The starting design is a nanobody of 119 residues, modelled against a eukaryotic dynein light chain.

Target sequence: MSDAKVESPAAANAPANGTKPVERKVVVKSVDMSDEMRTDAIKIITDAFDANTIEKDIAANIKRECDRKFGATWHVIVGRNFGSYVTHETKHFLFLYVDQTAVMIFKSG

Starting nanobody: EVQLLESGGGLVQPGGSLRLSCAASGRTFEILVMAWFRQAPGKERELVSEILFSGDTDYADSVKGRFTISRDNSKNTLYLQMNSLKPEDTAVYYCNAEALDEGMLRQYWGQGTLVTVSS

A model of the two together, with the target as the first chain:
């Protein structure tokens, strides 16, 4: 009962020091993407981390949402330590970290 | 730190209109989503409407067709046009933003602005 009372909106409604349920560090490493698309993509990515814990599920969530919002076909890699070599459509590439986890998204096809 | 300042609340007759504003300020930040919430006396806070950076909007069923959310991304300012106001719209209206603040994803809240619709 009392545990369920602490919600992000309720805690944030207290004076300026409201508690948040999850803070995530987002560090953009490489981008070839309009500012509008990048901002929407970051929201898609962070929502996927909120909804999933397994990297495969996070990647699937991001891919589906990017296809839906931006048009097919997106490819998504989520993990901690990988090399990559990809070809992407101009203005459709984003590589960033959410905390310690790397996320690469790009459109190709 | 992002600071949100609401304005535009007040007393209005049923059927009237008000326009709320929320100015976001602070050091460098990137706002992903802005929203209006409201809390009537004795009730839980509820989402009224939200707007993404791209301009995509969503509304609570109780306000669809009467309220219009918009934002000016160049000024980081959020608006809520409230038409055909009803006594049940009486509440404190809160501005909310989800933003990257020096790489940290956080939510921010304003202090609220009171809207009273007198029957």

Residues are numbered sequentially along each chain, without an antibody numbering scheme. Every structure and every effect on binding here is computed, and none is measured.

CDR1 and CDR2 rest on a target helix carrying Glu36, Thr39, Asp40 and Lys43, while the binder's Asp56 reaches target Lys69. CDR3 runs along a target strand, where its Gly103 and Leu105 form backbone hydrogen bonds with Val26 and Arg24. This design is the first template, the best so far, on which mutations are made and against which they are judged.

Round 1 changes Leu100 to Tyr and Met104 to Tyr, and predicted engagement of the target wanes sharply. In the template, Leu100 lies against target Val26 and Ile42, and Met104 covers the target stretch from Glu23 to Lys25. The variant cannot be placed with confidence. Rigid aromatic rings may fit poorly where these more pliable chains sit, but either mutation could be responsible.

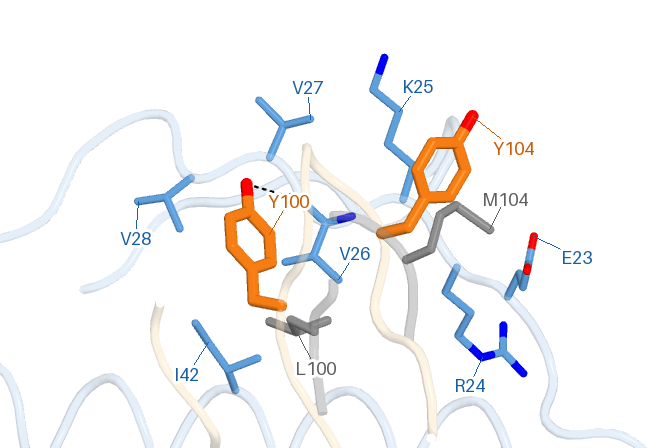
Leu100 to Tyr and Met104 to Tyr beside target Glu23 to Val28 and Ile42, with old side chains in gray, new ones in orange and target residues in blue. These views use one predicted model apiece and draw its polar contacts as dashes; a bond that most other predictions lack is treated as absent in the text.

Round 2 takes Gly103 to Leu and Arg106 to Tyr. The computed binding verdict: worsened. Gly103 pairs with the backbone of target Val26, and Arg106 forms a salt bridge with target Glu23. Tyrosine cannot supply that positive charge, a plausible cost, though no reliable pose emerges to show what either new residue does.

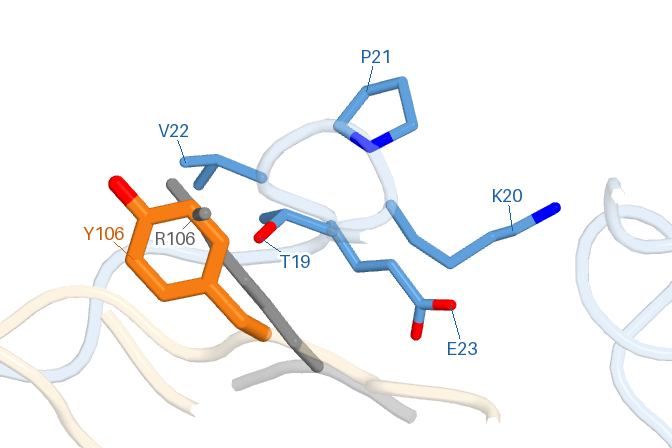
Arg106 to Tyr beside the target segment from Thr19 to Glu23.

If the binder is mutated from Phe53 to Tyr, as in round 3, it is expected to bind about as strongly. The pose shifts, yet this CDR2 ring still rests on target Glu36 and Thr39. The added hydroxyl finds no new partner, and the template stays.

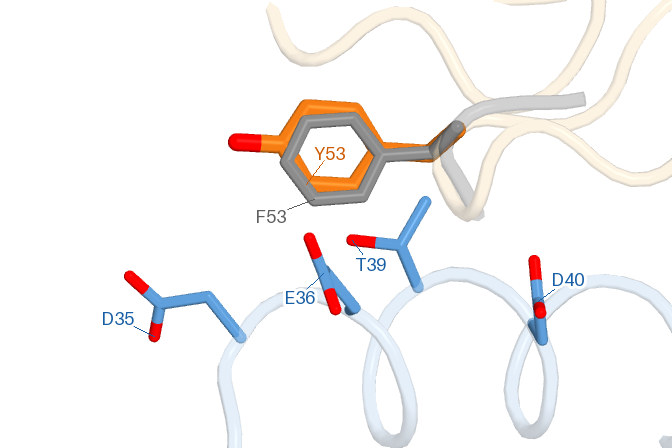
Phe53 to Tyr beside target Asp35, Glu36, Thr39 and Asp40.

In round 4, think of Val33 to Ser with Met104 to Ile as a large upgrade to predicted binding. In CDR1, valine only leans on target Lys43, whereas serine also hydrogen-bonds to it. Ile104 keeps methionine's contacts with target Glu23 and Lys25 and gives up Arg24. The binder resettles, so that its Glu50 forms a salt bridge with Lys43 and its Leu52 meets target Asp40 and Lys43. The smaller serine may let CDR2 seat better, and a β-branched isoleucine suits an extended backbone, but their shares cannot be separated. This variant becomes the template.

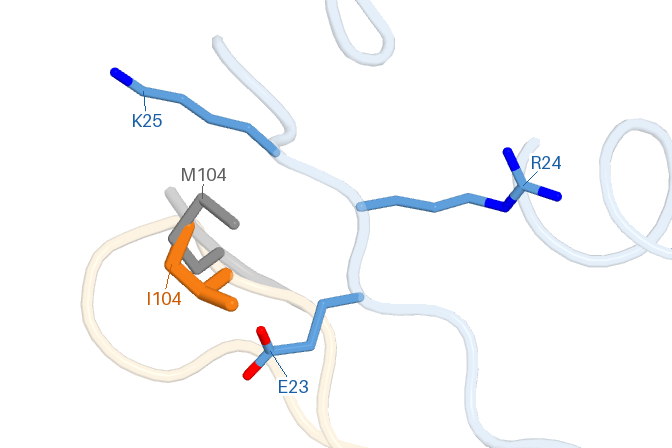
Met104 to Ile beside target Glu23, Arg24 and Lys25.

When introduced in round 5, Ser54 to Asn greatly impairs modelled binding. Ser54 in CDR2 touches target Glu36 and hydrogen-bonds to target Asp40 through both backbone and side chain. Asparagine merely rests against Asp40, and the binder's Leu52 loses contact with Asp40 and target Lys69. The amide is polar too, but apparently too large to reproduce serine's close fit.

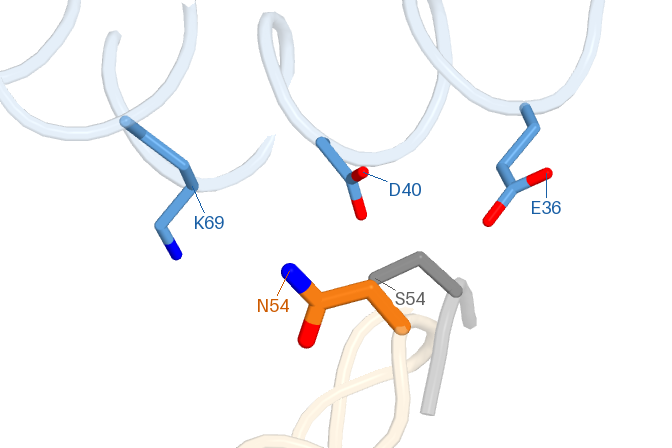
Ser54 to Asn beside target Glu36, Asp40 and Lys69.

Round 6 turns Asp56 to Ile, and predicted engagement intensifies. This CDR2 position trades a salt bridge with target Lys69 for packing against Lys69 and target Phe70. The binder's Asp58 takes over the salt bridge, though it also nears the like-charged target Glu65. The backbone of binder Phe53 gains a hydrogen bond to target Asp40, while binder Leu32 leaves target Ile42. A lysine's stem and a phenyl ring offer a hydrophobic surface, which isoleucine probably uses better than aspartate. Ile56 joins the template.

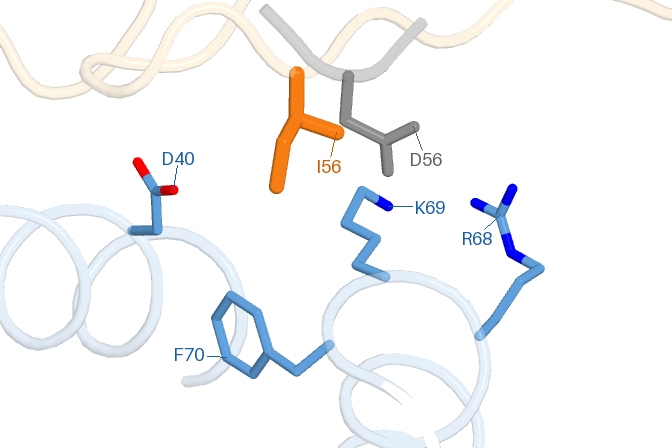
Asp56 to Ile beside target Asp40, Arg68, Lys69 and Phe70.

Round 7 combines Ser54 to Lys and Glu98 to Arg. The computed verdict on binding: much worsened. Lys54 keeps contact with target Glu36 but loses the hydrogen bonds to Asp40. In CDR3, Glu98 pairs with target Lys43 while lying near the acidic Asp47 and Asp50. Arginine does bridge to Asp50, but brings its positive charge close to Lys43. The pose moves and binder Ser33 loses its hydrogen bond to that lysine. Either mutation could account for the drop.

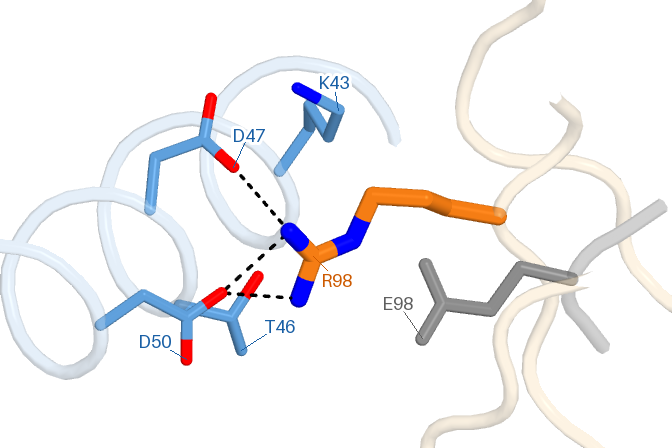
Glu98 to Arg beside target Lys43, Thr46, Asp47 and Asp50.

With Glu50 changed to Lys in round 8, the binder is expected to hold the target less strongly. Glu50 in CDR2 is attracted by target Lys43 and repelled by target Asp47. Lysine swaps partners and bridges to Asp47, while binder Ile56 slips off target Phe70 and binder Ile104 off target Glu23. The new ion pair seemingly fails to repay these losses.

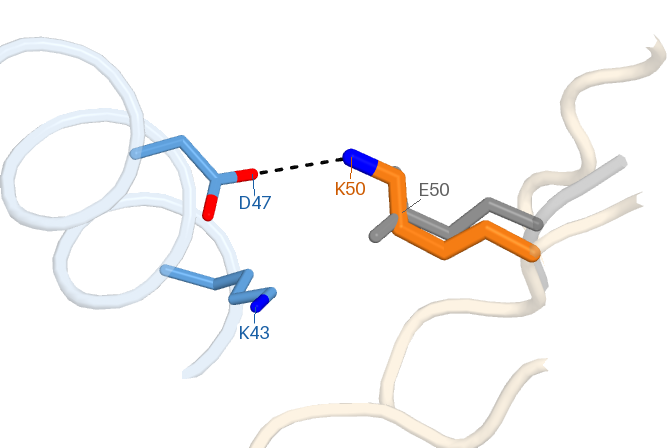
Glu50 to Lys beside target Lys43 and Asp47.

For round 9, regard Ser33 to Gln with Gly103 to Tyr as a large downgrade to predicted binding. Gln33 still hydrogen-bonds to target Lys43. Tyr103 keeps the backbone bond to target Val26 and adds packing on Lys25 and Val27. The losses lie elsewhere: binder Glu50 parts from Lys43, and binder Ile56 from target Phe70. The added bulk at either site may displace CDR2.

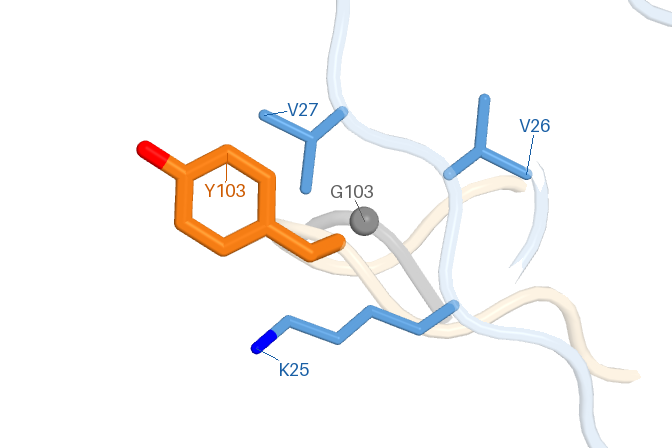
Gly103 to Tyr beside target Lys25, Val26 and Val27.

Introduced together in round 10, Phe53 to Leu and Leu105 to Tyr severely impair modelled binding. Leu53 retains target Thr39 but loses Glu36 and the backbone bond to Asp40. Tyr105 preserves leucine's contacts with target Arg24 and Thr46 and adds a hydrogen bond to Asp50. Binder Ile56 again leaves target Phe70. The local changes make the missing ring at 53 the likelier cause, though this is not tested alone.

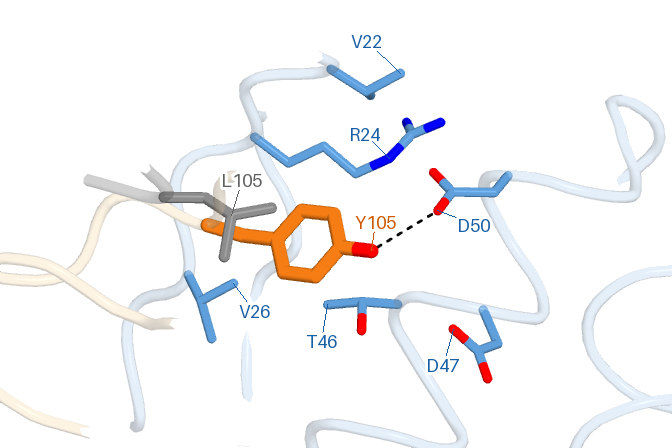
Leu105 to Tyr beside target Val22, Arg24, Val26, Thr46, Asp47 and Asp50.

Round 11 changes Ile56 to Met, and predicted engagement persists essentially unchanged. Methionine covers target Lys69 and Phe70 as isoleucine does, suggesting that hydrophobic character matters here more than exact shape. The template keeps Ile56.

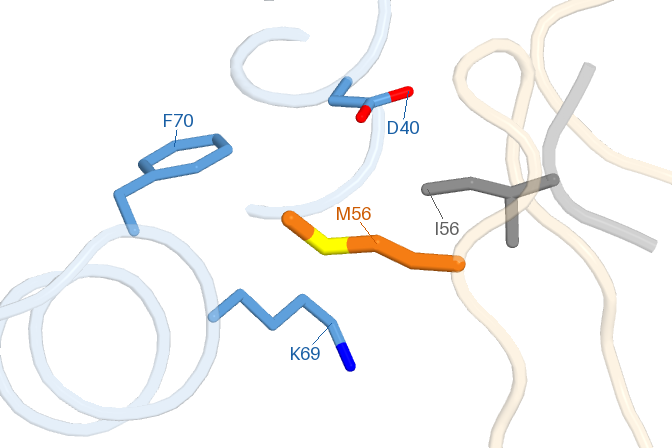
Ile56 to Met beside target Asp40, Lys69 and Phe70.

Round 12 pairs Leu32 to Asn with Ser54 to Lys. The computed verdict: binding is far worse. In the template, Leu32 of CDR1 lies against target Lys43 and Ser54 bonds to target Asp40. The variant has no dependable pose, so its contacts cannot be read. The result fits the earlier trouble with larger residues at 54, although losing a hydrophobic side chain at 32 may contribute.

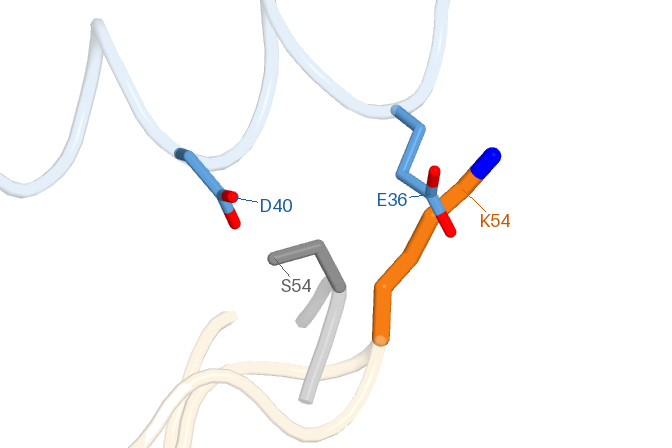
Ser54 to Lys beside target Glu36 and Asp40, with the variant laid onto the template's pose.

If round 13's Leu32 to Ile and Gln107 to Ser are made, the binder is predicted to bind more strongly. Ile32 keeps target Lys43 and also reaches Thr39. In CDR3, Gln107 has no consistent partner, whereas serine settles against target Pro21, and binder Arg106 gains packing on target Glu23. Binder Glu30 lets go of Thr39, and Ser33 loses its hydrogen bond to Lys43. Closer packing may outweigh those losses, with the credit undivided between the mutations. Both enter the template.

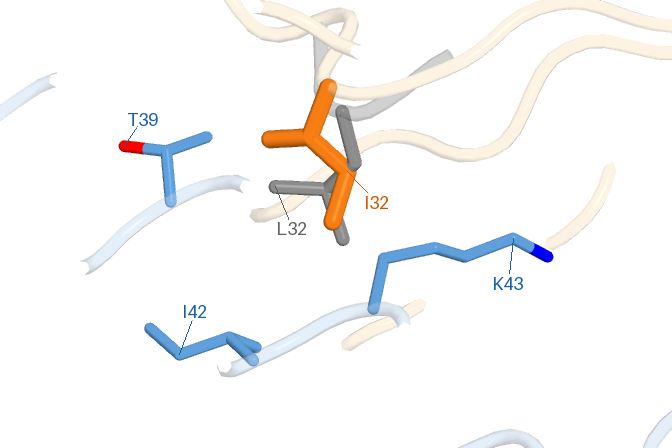
Leu32 to Ile beside target Thr39, Ile42 and Lys43.

Think of round 14, Phe53 to Tyr with Gly103 to Asn, as roughly neutral for predicted binding. Tyr53 reproduces phenylalanine's contacts with target Glu36, Thr39 and Asp40. Asn103 keeps the backbone bond to target Val26 and touches Val27, while binder Ser107 gains a backbone bond to target Val22. These additions bring no clear benefit and are not carried forward, but they show that 103 need not be glycine.

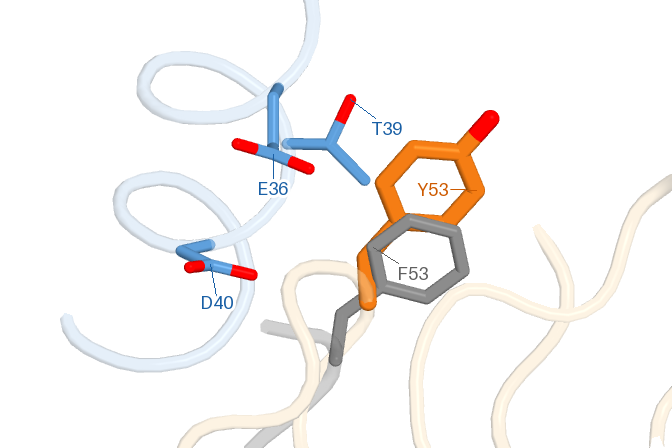
Phe53 to Tyr beside target Glu36, Thr39 and Asp40.

When round 15 introduces Ser54 to Gly and Gly103 to Asp, modelled binding is impaired. Gly54 keeps the backbone bond to target Asp40 but loses the side-chain bond and the contact with Glu36. Asp103 stays paired with target Val26 and touches Lys25 and Val27 in a shifted pose. The missing serine hydroxyl is a plausible cause, though the new charge at 103 cannot be excluded.

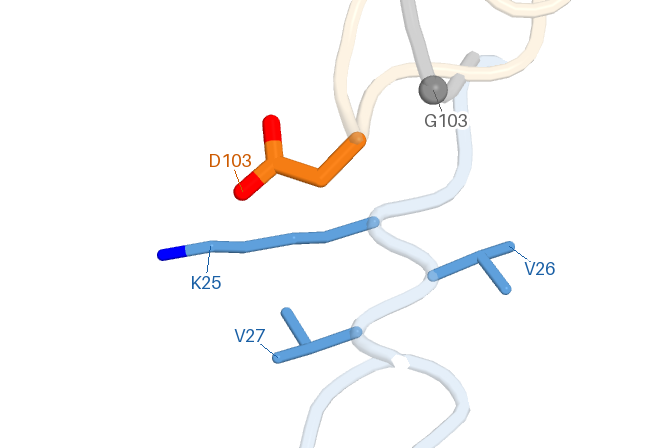
Gly103 to Asp beside target Lys25, Val26 and Val27.

Round 16 takes Ile32 to Thr and Ile104 to His, and predicted engagement wanes. Thr32 holds target Thr39 but no longer reaches Lys43. His104 hydrogen-bonds to target Lys25 and gives up Glu23. As the pose shifts, binder Glu50 bridges to target Lys69 and binder Leu52 leaves Lys43. The new polar contacts appear not to replace the lost packing.

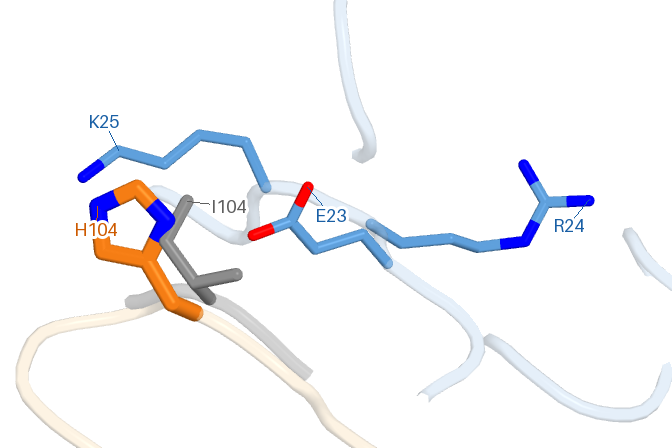
Ile104 to His beside target Glu23, Arg24 and Lys25.

Round 17 changes Ile32 to Tyr and Glu50 to Tyr. The computed binding verdict: greatly worsened. In the template, Ile32 fits against target Thr39 and Lys43, while Glu50 sits near target Asp47 and no longer bridges to Lys43. Large rings could crowd this helix face, but without a trustworthy pose that remains conjecture.

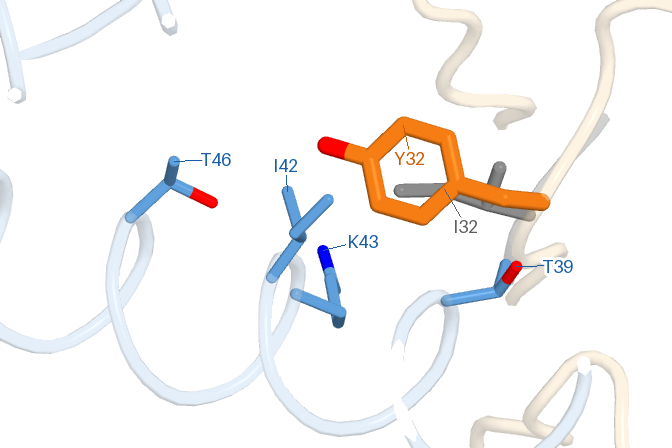
Ile32 to Tyr beside target Thr39, Ile42, Lys43 and Thr46.

The best design is the template from round 13, carrying Leu32 to Ile, Val33 to Ser, Asp56 to Ile, Met104 to Ile and Gln107 to Ser. It is predicted to bind far better than the start, with a confidently modelled interface.

Final nanobody: EVQLLESGGGLVQPGGSLRLSCAASGRTFEIISMAWFRQAPGKERELVSEILFSGITDYADSVKGRFTISRDNSKNTLYLQMNSLKPEDTAVYYCNAEALDEGILRSYWGQGTLVTVSS

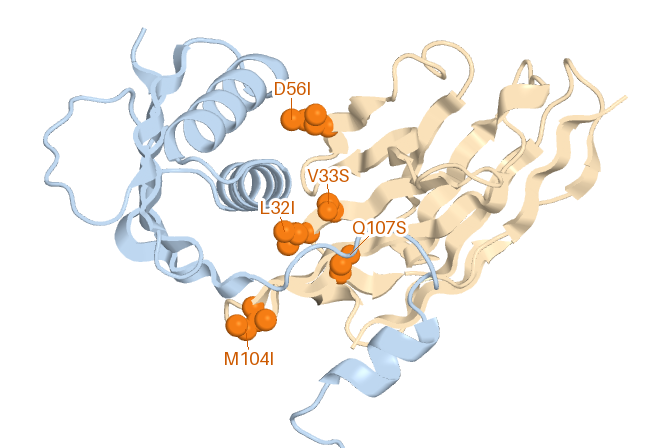
The final complex, with the target in pale blue, the binder in pale orange and side chains that differ from the start as orange spheres.

On this target, the predictions favor a close fit to the helix bearing Asp40 and Lys43. Binder position 54 does best as serine, bonded to Asp40, beside an aromatic Phe or Tyr at 53. Position 56 prefers a hydrophobic Ile or Met on target Lys69 and Phe70, leaving binder Asp58 to pair with target Arg68 and Lys69. Around target Lys43, the favored binder residues are an aliphatic Ile32, a small Ser33, Leu52 and an acidic Glu98.

Along the target strand, the favored CDR3 keeps its backbone bonds from 103 and 105 to Val26 and Arg24, with aliphatic side chains at 100, 104 and 105, Arg106 paired with target Glu23, and a small Ser107 against target Pro21. Many of these preferences come from paired mutations and are correspondingly tentative.

The predictions argue against replacing the binder's Ser54, reversing the charge at 50 and, less certainly, at 98, or adding aromatic bulk at 32, 50, 100 or 104. A new hydrogen bond or salt bridge is a poor trade in these models when it costs the packing around it.